Designing a minibinder for a STAS/SEC14 domain

How can one small protein satisfy backbone hydrogen-bonding groups, charged side chains and greasy patches all at once? That is the problem posed by this site on a STAS/SEC14 domain-containing protein from Alphaproteobacteria. The starting design, an 83-residue minibinder, pairs its first strand with a target strand and rests its second helix alongside. All structures and binding effects here are computed, and only experiments could confirm them.

Target sequence: MGLSGDLIVARVRGSLTEEEVAIAQQQVLLLLDQTQGSQVLYDVLEMEPPSINLTLAQREHSDQLYRKGVRIAILVPDTRTAFLARLAFGQGDYRVIYNDLAEAIAWLTHGEAK

Starting binder: MELEFFARDSGGRLIASLLSGGQYAIIVPDGDEARAKFASAAARRRYRRFFRFFLRFRRRTRRRRLSPRDLLVEFYAEYRRSR

This is the structural model for those sequences.
């Protein structure tokens, strides 16, 4: 196998249903397994603000990722989306970052041995 | 709603997935377009634009010998600015 610390990028544009949140989670899990990855970037700069119900639905999926030891960055456009992201990702190894891809990558790779 | 996923497989190939309007395509940029399934003409056109963009990017970066991660990061940074 070979690649350690490989990165998964998941980009969302528009609005999501609960079914689509579940589909996105399954795709992320599949890619993590196929790539032996440990880092996920959620780019939600162009996502329509989710409802509270959708945000809470994501919370259970986020817990699955943390059990796999995954580090997460969420790239957000504004403070409202940042708040909802913190609700969605809860208590785990994640960081909310405002429209700065380089900062998100730096966070995801922080602490990697060199 | 659009969901796009980008990763590198264990062989270093770029994997991209696109879900739009309930349609799904798995993209293997180094591979044959015929392996991708398209539920609509619009999905096929988005795949073709994506694939052409990726090929142009690879031509520009081939000599730089980017790591699999750096290739993904640089590709995505450029892709998102154009799309």
């Amino acid at each position: 196998m070979g690649l350690s610390g490989d990165l998964i990028v998941a980009r969302v544009r528009g609005s999501l249903t609960e079914e689509e949140v579940a589909i996105a989670q399954q795709q992320v899990l599949l890619l993590l397994d196929q790539t032996q990855g440990s880092q996920v970037l959620y780019d939600v700069l162009e996502m329509e603000p989710p409802s509270i119900n959708l945000t809470l639905a994501q919370r259970e999926h986020s817990d699955q990722l943390y059990r796999k030891g995954v580090r997460i960055a969420i790239l957000v456009p504004d403070t409202r989306t940042a708040f909802l992201a913190r609700l969605a990702f809860g208590q785990g190894d994640y960081r909310v970052i405002y429209n700065d891809l380089a900062e998100a990558i730096a966070w995801l790779t922080h602490g990697e041995a060199k | 709603m659009e969901l796009e996923f980008f990763a590198r497989d264990s062989g270093g190939r770029l994997i991209a997935s696109l879900l739009s309007g309930g349609q799904y395509a798995i993209i293997v940029p180094d591979g044959d377009e015929a392996r991708a399934k398209f539920a609509s003409a619009a999905a096929r056109r988005r795949y073709r634009r994506f694939f052409r963009f990726f090929l142009r990017f690879r031509r520009r970066t081939r000599r730089r010998r980017l790591s699999p991660r750096d290739l993904l990061v640089e590709f995505y940074a450029e892709y998102r600015r154009s799309r």

Each round makes replacements in the working design, the best binder so far, and is judged against it.

Round 1. Problem: What do p.Phe5Gly, p.Arg8His, p.Ser10Leu and p.Arg80Phe do together? Solution: They are predicted to diminish binding greatly and are dropped. No reliable complex emerges. Binder Phe5 had packed against target Ala10, Ala24, Gln27, Val28 and Leu31, and binder Arg80 had paired with target Asp43. Losing either could matter, but the effects cannot be separated.

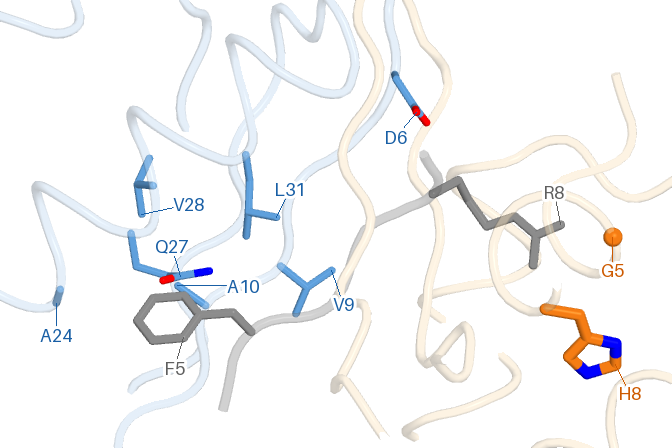
Replacements p.Phe5Gly and p.Arg8His overlaid on the earlier pose, with old side chains gray, new ones orange, and target residues, including Asp6, Ala10 and Val28, blue. Each close-up shows one of several predicted models, with close polar atoms joined by dashes; the text goes by what most predictions agree on, which may be fewer bonds.

Round 2. Problem: How does p.Arg69Phe fare in the second helix? Solution: It scores below the working design and is set aside. Arginine had hydrogen-bonded to target Gly5 and Gln39 and formed a salt bridge with target Glu112. Phenylalanine can do neither, which may explain why this variant has no dependable placement.

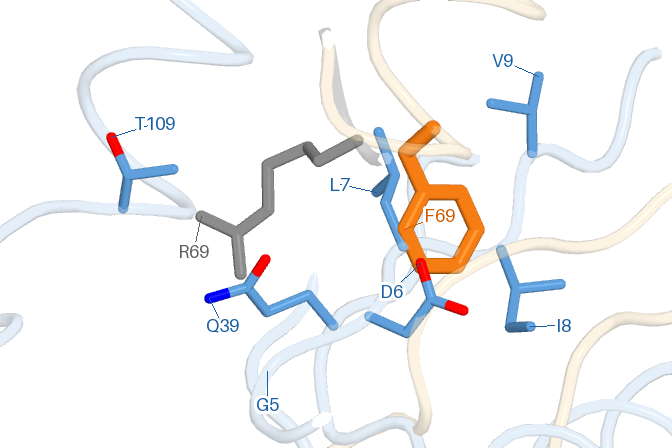
Replacement p.Arg69Phe overlaid on the earlier pose, near target Gly5, Leu7, Gln39 and Thr109.

Round 3. Problem: What follows from p.Ala77Pro in the same helix? Solution: The variant scores far below the working design, so alanine stays. Alanine only grazes target Leu101, yet with proline the binding mode becomes uncertain. Proline lacks a backbone amide hydrogen and probably disrupts the helix.

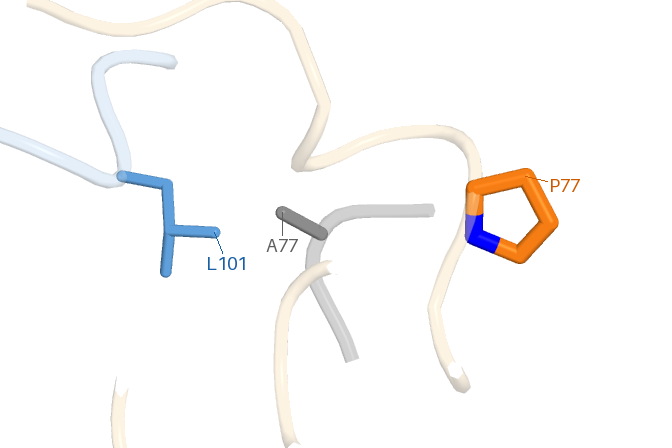
Replacement p.Ala77Pro overlaid on the earlier pose, near target Leu101.

Round 4. Problem: And p.Val73Gly, one turn earlier? Solution: It is predicted to diminish binding sharply and is discarded. Valine had rested against target Ile105, whereas the variant finds no convincing position. Glycine removes that nonpolar contact and may also loosen the helix.

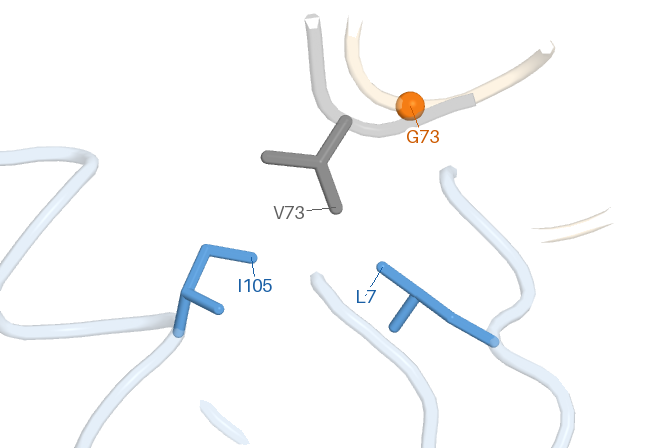
Replacement p.Val73Gly overlaid on the earlier pose, near target Leu7 and Ile105.

Round 5. Problem: What does p.Met1Ser do at the binder's tip? Solution: It is predicted to boost binding and is kept. Methionine had lain against target Ser15, Leu16 and Glu20. Serine touches target Gly14 and hydrogen-bonds to Glu20 and the Ser15 backbone, suggesting that a small polar residue suits this corner.

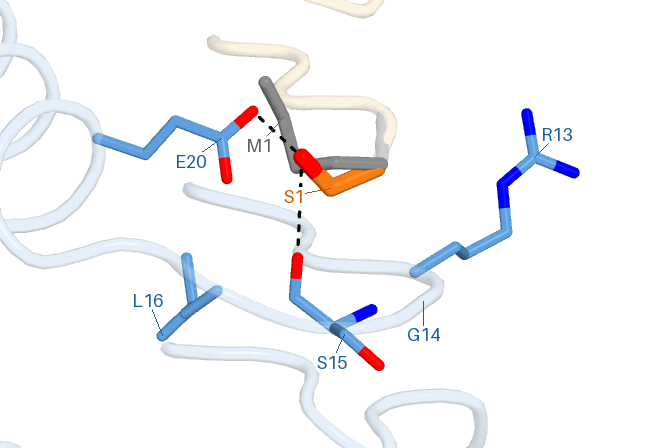
Replacement p.Met1Ser with target Gly14, Ser15, Leu16 and Glu20.

Round 6. Problem: How does p.Leu3Phe fare in the first strand? Solution: It scores below the working design, and leucine stays. The ring keeps leucine's contacts with target Val12 and Glu20 and adds Leu16 and Ala24. The contacts alone do not explain the decline.

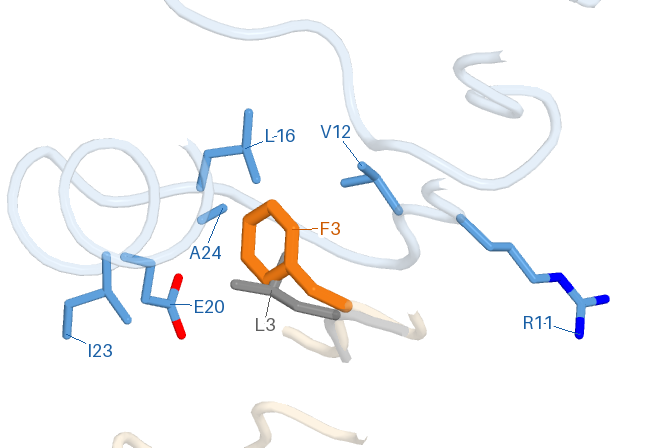
Replacement p.Leu3Phe with target Val12, Leu16, Glu20 and Ala24.

Round 7. Problem: What comes of pairing p.Asp9Ile with p.Arg83Asn? Solution: The pair scores above the working design, and both carry forward. Binder Asp9 had skimmed target Thr35, while isoleucine has no steady partner. At the binder's end, previously unengaged, Asn83 makes backbone hydrogen bonds to target Arg11 and Arg13. These may help, though neither replacement is tested alone.

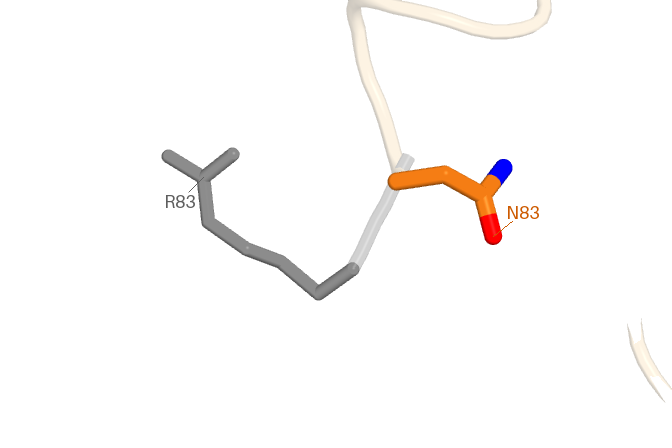
Replacement p.Arg83Asn, with no target residue near enough to draw.

Round 8. Problem: What about p.Arg8Ala, p.Ser10Asp, p.Ser17Lys and p.Arg69Phe together? Solution: They are predicted to boost binding, and all are kept. Binder position 8 gives up a salt bridge with target Asp6, position 10 stays unengaged, and position 17 still hydrogen-bonds to target Gln27. Binder Phe69 trades arginine's polar bonds for packing against target Leu7, Gln39 and Ile105. Since it scored lower alone in round 2, its value seems to depend on the surrounding sequence.

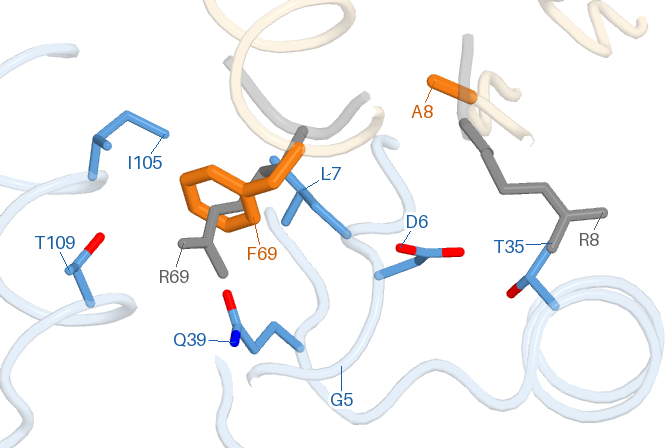
Replacements p.Arg69Phe and p.Arg8Ala with target Asp6, Leu7, Gln39 and Ile105.

Round 9. Problem: What does p.Tyr24Arg do in the third strand? Solution: It scores about level with the working design and is not adopted. Tyrosine has no lasting target contact, and arginine merely brushes target Ile23 and Gln27, so the position appears peripheral.

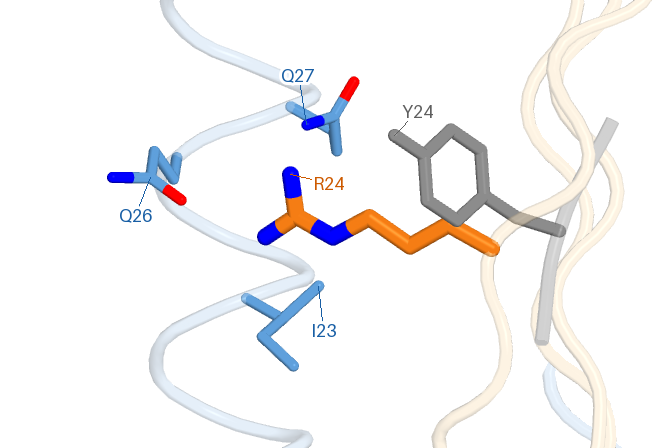
Replacement p.Tyr24Arg with target Ile23, Gln26 and Gln27.

Round 10. Problem: How do p.Leu3Arg and p.Phe5Trp fare together? Solution: They score far below the working design and are dropped. Both original side chains had nestled between the target's strand and helix, and the variant cannot be placed reliably. Added charge near target Val12, added bulk near target Ala24, or both may be responsible.

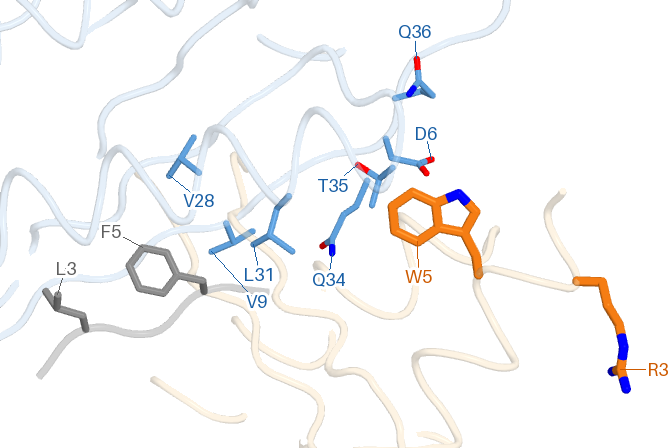
Replacements p.Phe5Trp and p.Leu3Arg overlaid on the earlier pose, with target Val9, Val28, Leu31 and Thr35.

Round 11. Problem: What is the effect of p.Leu19Phe in the second strand? Solution: It is predicted to boost binding and joins the working design. Leucine had hardly reached target Ile23, whereas the ring lies against target Gln27. Binder Leu3 also gains contact with target Ile23, so the larger side chain plausibly tightens packing along this helix.

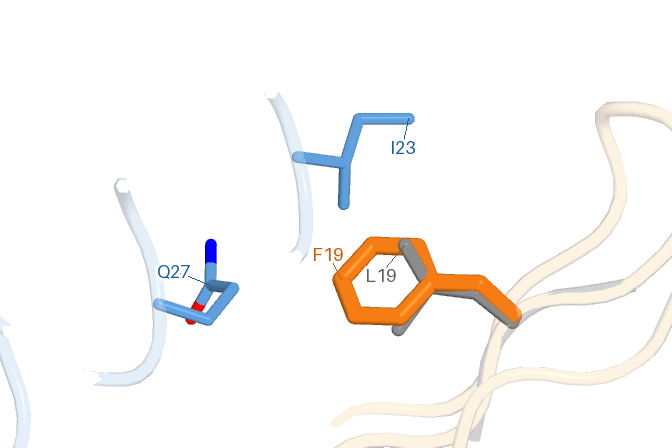
Replacement p.Leu19Phe with target Ile23 and Gln27.

Round 12. Problem: What happens with p.Arg80Lys in the second helix? Solution: It scores far below the working design, so arginine remains. By now arginine leans on target Leu101, while lysine holds no steady contact, and binder Leu3 and Leu72 also lose some packing. Positive charge alone seems insufficient; arginine's reach or flat end group may matter.

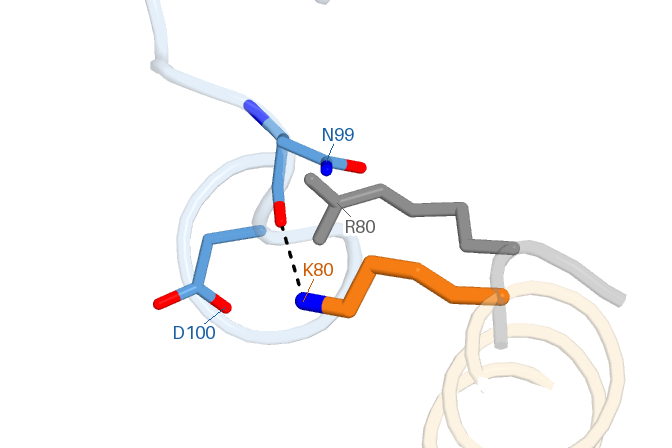
Replacement p.Arg80Lys near target Asn99 and Asp100, with the old binder overlaid on the new pose.

Round 13. Problem: What does p.Phe5Trp do by itself? Solution: It is predicted to diminish binding greatly and is rejected. Phenylalanine fits among target Ala10, Ala24, Gln27 and Val28, but tryptophan packs only against target Leu31. The double ring is probably too large for the pocket.

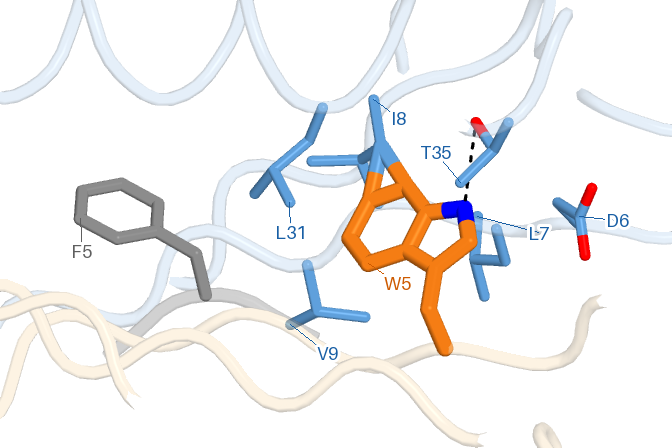
Replacement p.Phe5Trp near target Val9, Leu31 and Thr35, with the old binder overlaid on the new pose.

Round 14. Problem: How does p.Phe69Ser compare? Solution: It scores far below the working design, and phenylalanine stays. Packing against target Leu7, Gln39 and Ile105 gives way to glancing contacts, and binder Pro68, Leu72 and Tyr76 lose contacts too. Serine seems too small to seat this end of the helix.

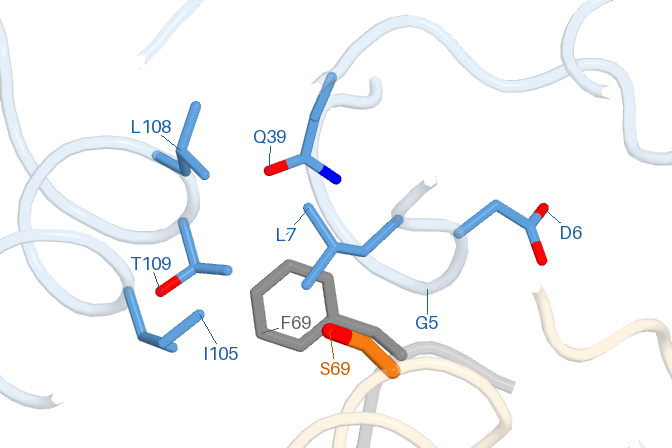
Replacement p.Phe69Ser with target Leu7, Gln39, Ile105 and Thr109.

Round 15. Problem: What follows from p.Glu4Gln in the first strand? Solution: Predicted binding is essentially unchanged, and glutamate is retained. Glutamine loses the salt bridges to target Arg11 and Arg13 but keeps the backbone pairing and adds a hydrogen bond to Arg11. A neutral polar partner apparently suffices.

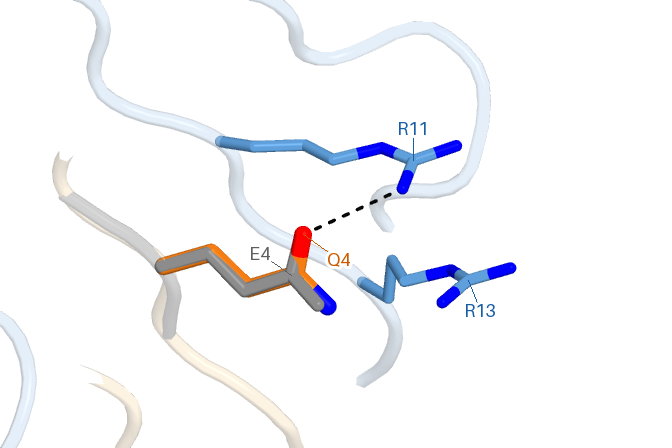
Replacement p.Glu4Gln with target Arg11 and Arg13.

Round 16. Problem: And p.Phe6Met, farther along that strand? Solution: It is predicted to diminish binding and is not kept. Backbone pairing with target Val9 survives, but packing against that valine disappears. The flat ring presumably covers it better than a flexible chain.

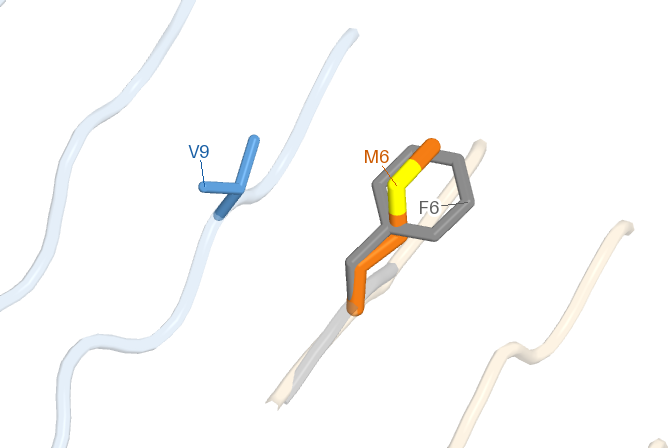
Replacement p.Phe6Met with target Val9.

Round 17. Problem: What does p.Glu4Ile do? Solution: It scores below the working design and is dropped. Isoleucine leaves target Arg11 and Arg13 for Leu16 and Glu20, while binder Leu3 now pairs with the backbone of target Arg13. The strand appears to slip out of register, perhaps because a nonpolar side chain prefers the greasier side.

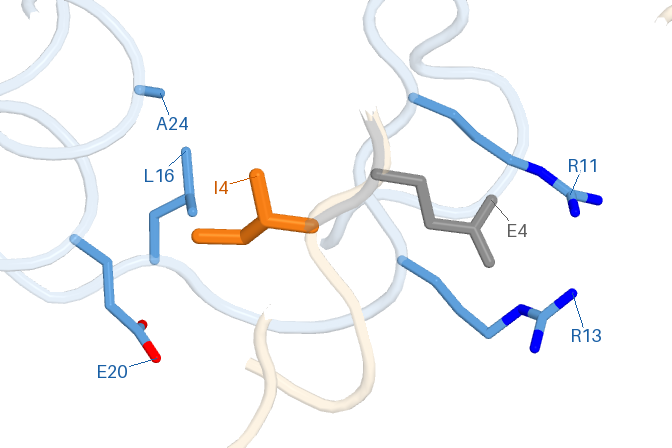
Replacement p.Glu4Ile with target Arg11, Arg13, Leu16 and Glu20.

Round 18. Problem: What results from p.Leu3Met, p.Phe5Tyr, p.Leu72Gln and p.Tyr79Phe? Solution: The set is predicted to diminish binding greatly and is discarded. Binder position 3 exchanges its partners for target Ala24, position 5 trades target Val28 for Leu31, and position 72 loses target Ile8 and Val9 while bonding to Gly5. Position 79 remains marginal. New polar groups on nonpolar surfaces may be costly, but no single cause is isolated.

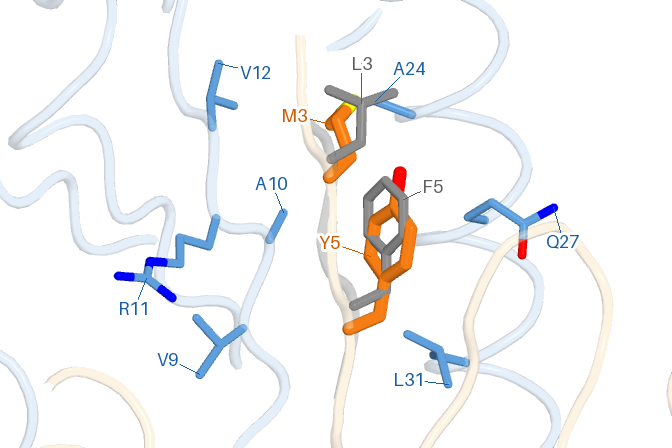
Replacements p.Phe5Tyr and p.Leu3Met with target Ala10, Val12, Ala24 and Leu31.

Round 19. Problem: How do p.Ser1Met and p.Phe5Leu fare together? Solution: They score far below the working design and are not adopted. Methionine forfeits serine's hydrogen bonds, reversing round 5. Leucine reaches target Leu31 but loses Ala24 and Val28, so it may underfill the pocket, although its share of the decline is unknown.

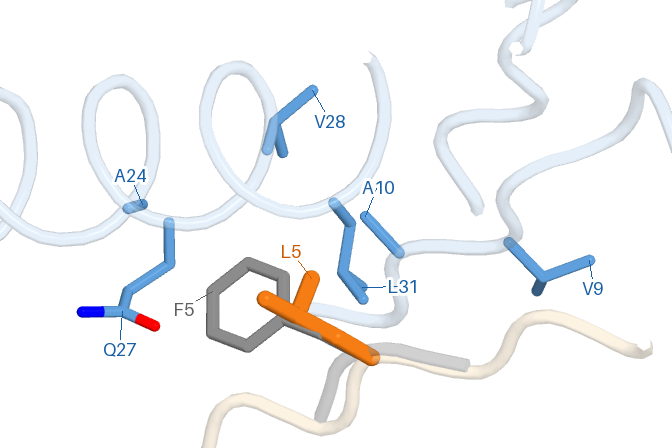
Replacement p.Phe5Leu with target Ala10, Ala24, Gln27, Val28 and Leu31.

The best design overall is the one from round 11, which scores far above the start and has a confidently predicted interface. It carries p.Met1Ser, p.Arg8Ala, p.Asp9Ile, p.Ser10Asp, p.Ser17Lys, p.Leu19Phe, p.Arg69Phe and p.Arg83Asn.

Final binder: SELEFFAAIDGGRLIAKLFSGGQYAIIVPDGDEARAKFASAAARRRYRRFFRFFLRFRRRTRRRRLSPFDLLVEFYAEYRRSN

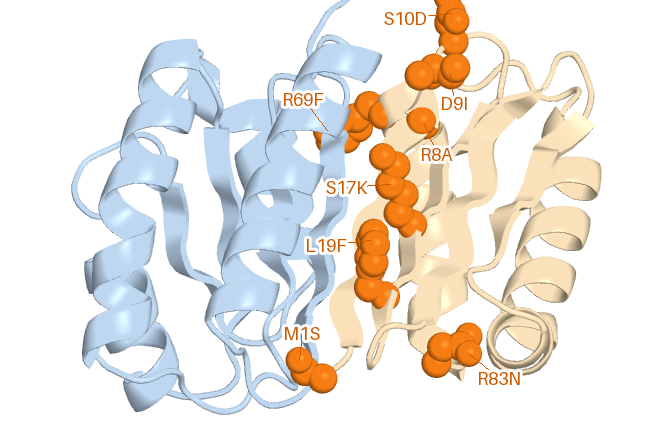
The whole final complex, with the target pale blue, the binder pale orange and side chains that differ from the start as orange spheres.

The predictions favor a binder whose positions 2, 4 and 6 pair with the backbone of target Arg13, Arg11 and Val9. At that end of the binder they prefer a small hydrogen-bonding residue at 1, leucine over phenylalanine at 3, glutamate or glutamine at 4, and phenylalanine at both 5 and 6. Another phenylalanine at 19 covers target Gln27.

On the binder's second helix, the favored design places Phe69, Leu72, Val73 and Tyr76 over the patch around target Leu7, Val9, Leu101 and Ile105, with arginine rather than lysine at binder position 80. The predictions argue against proline or glycine within this helix, a small residue at 69, a nonpolar residue at 4, and resizing the ring at 5.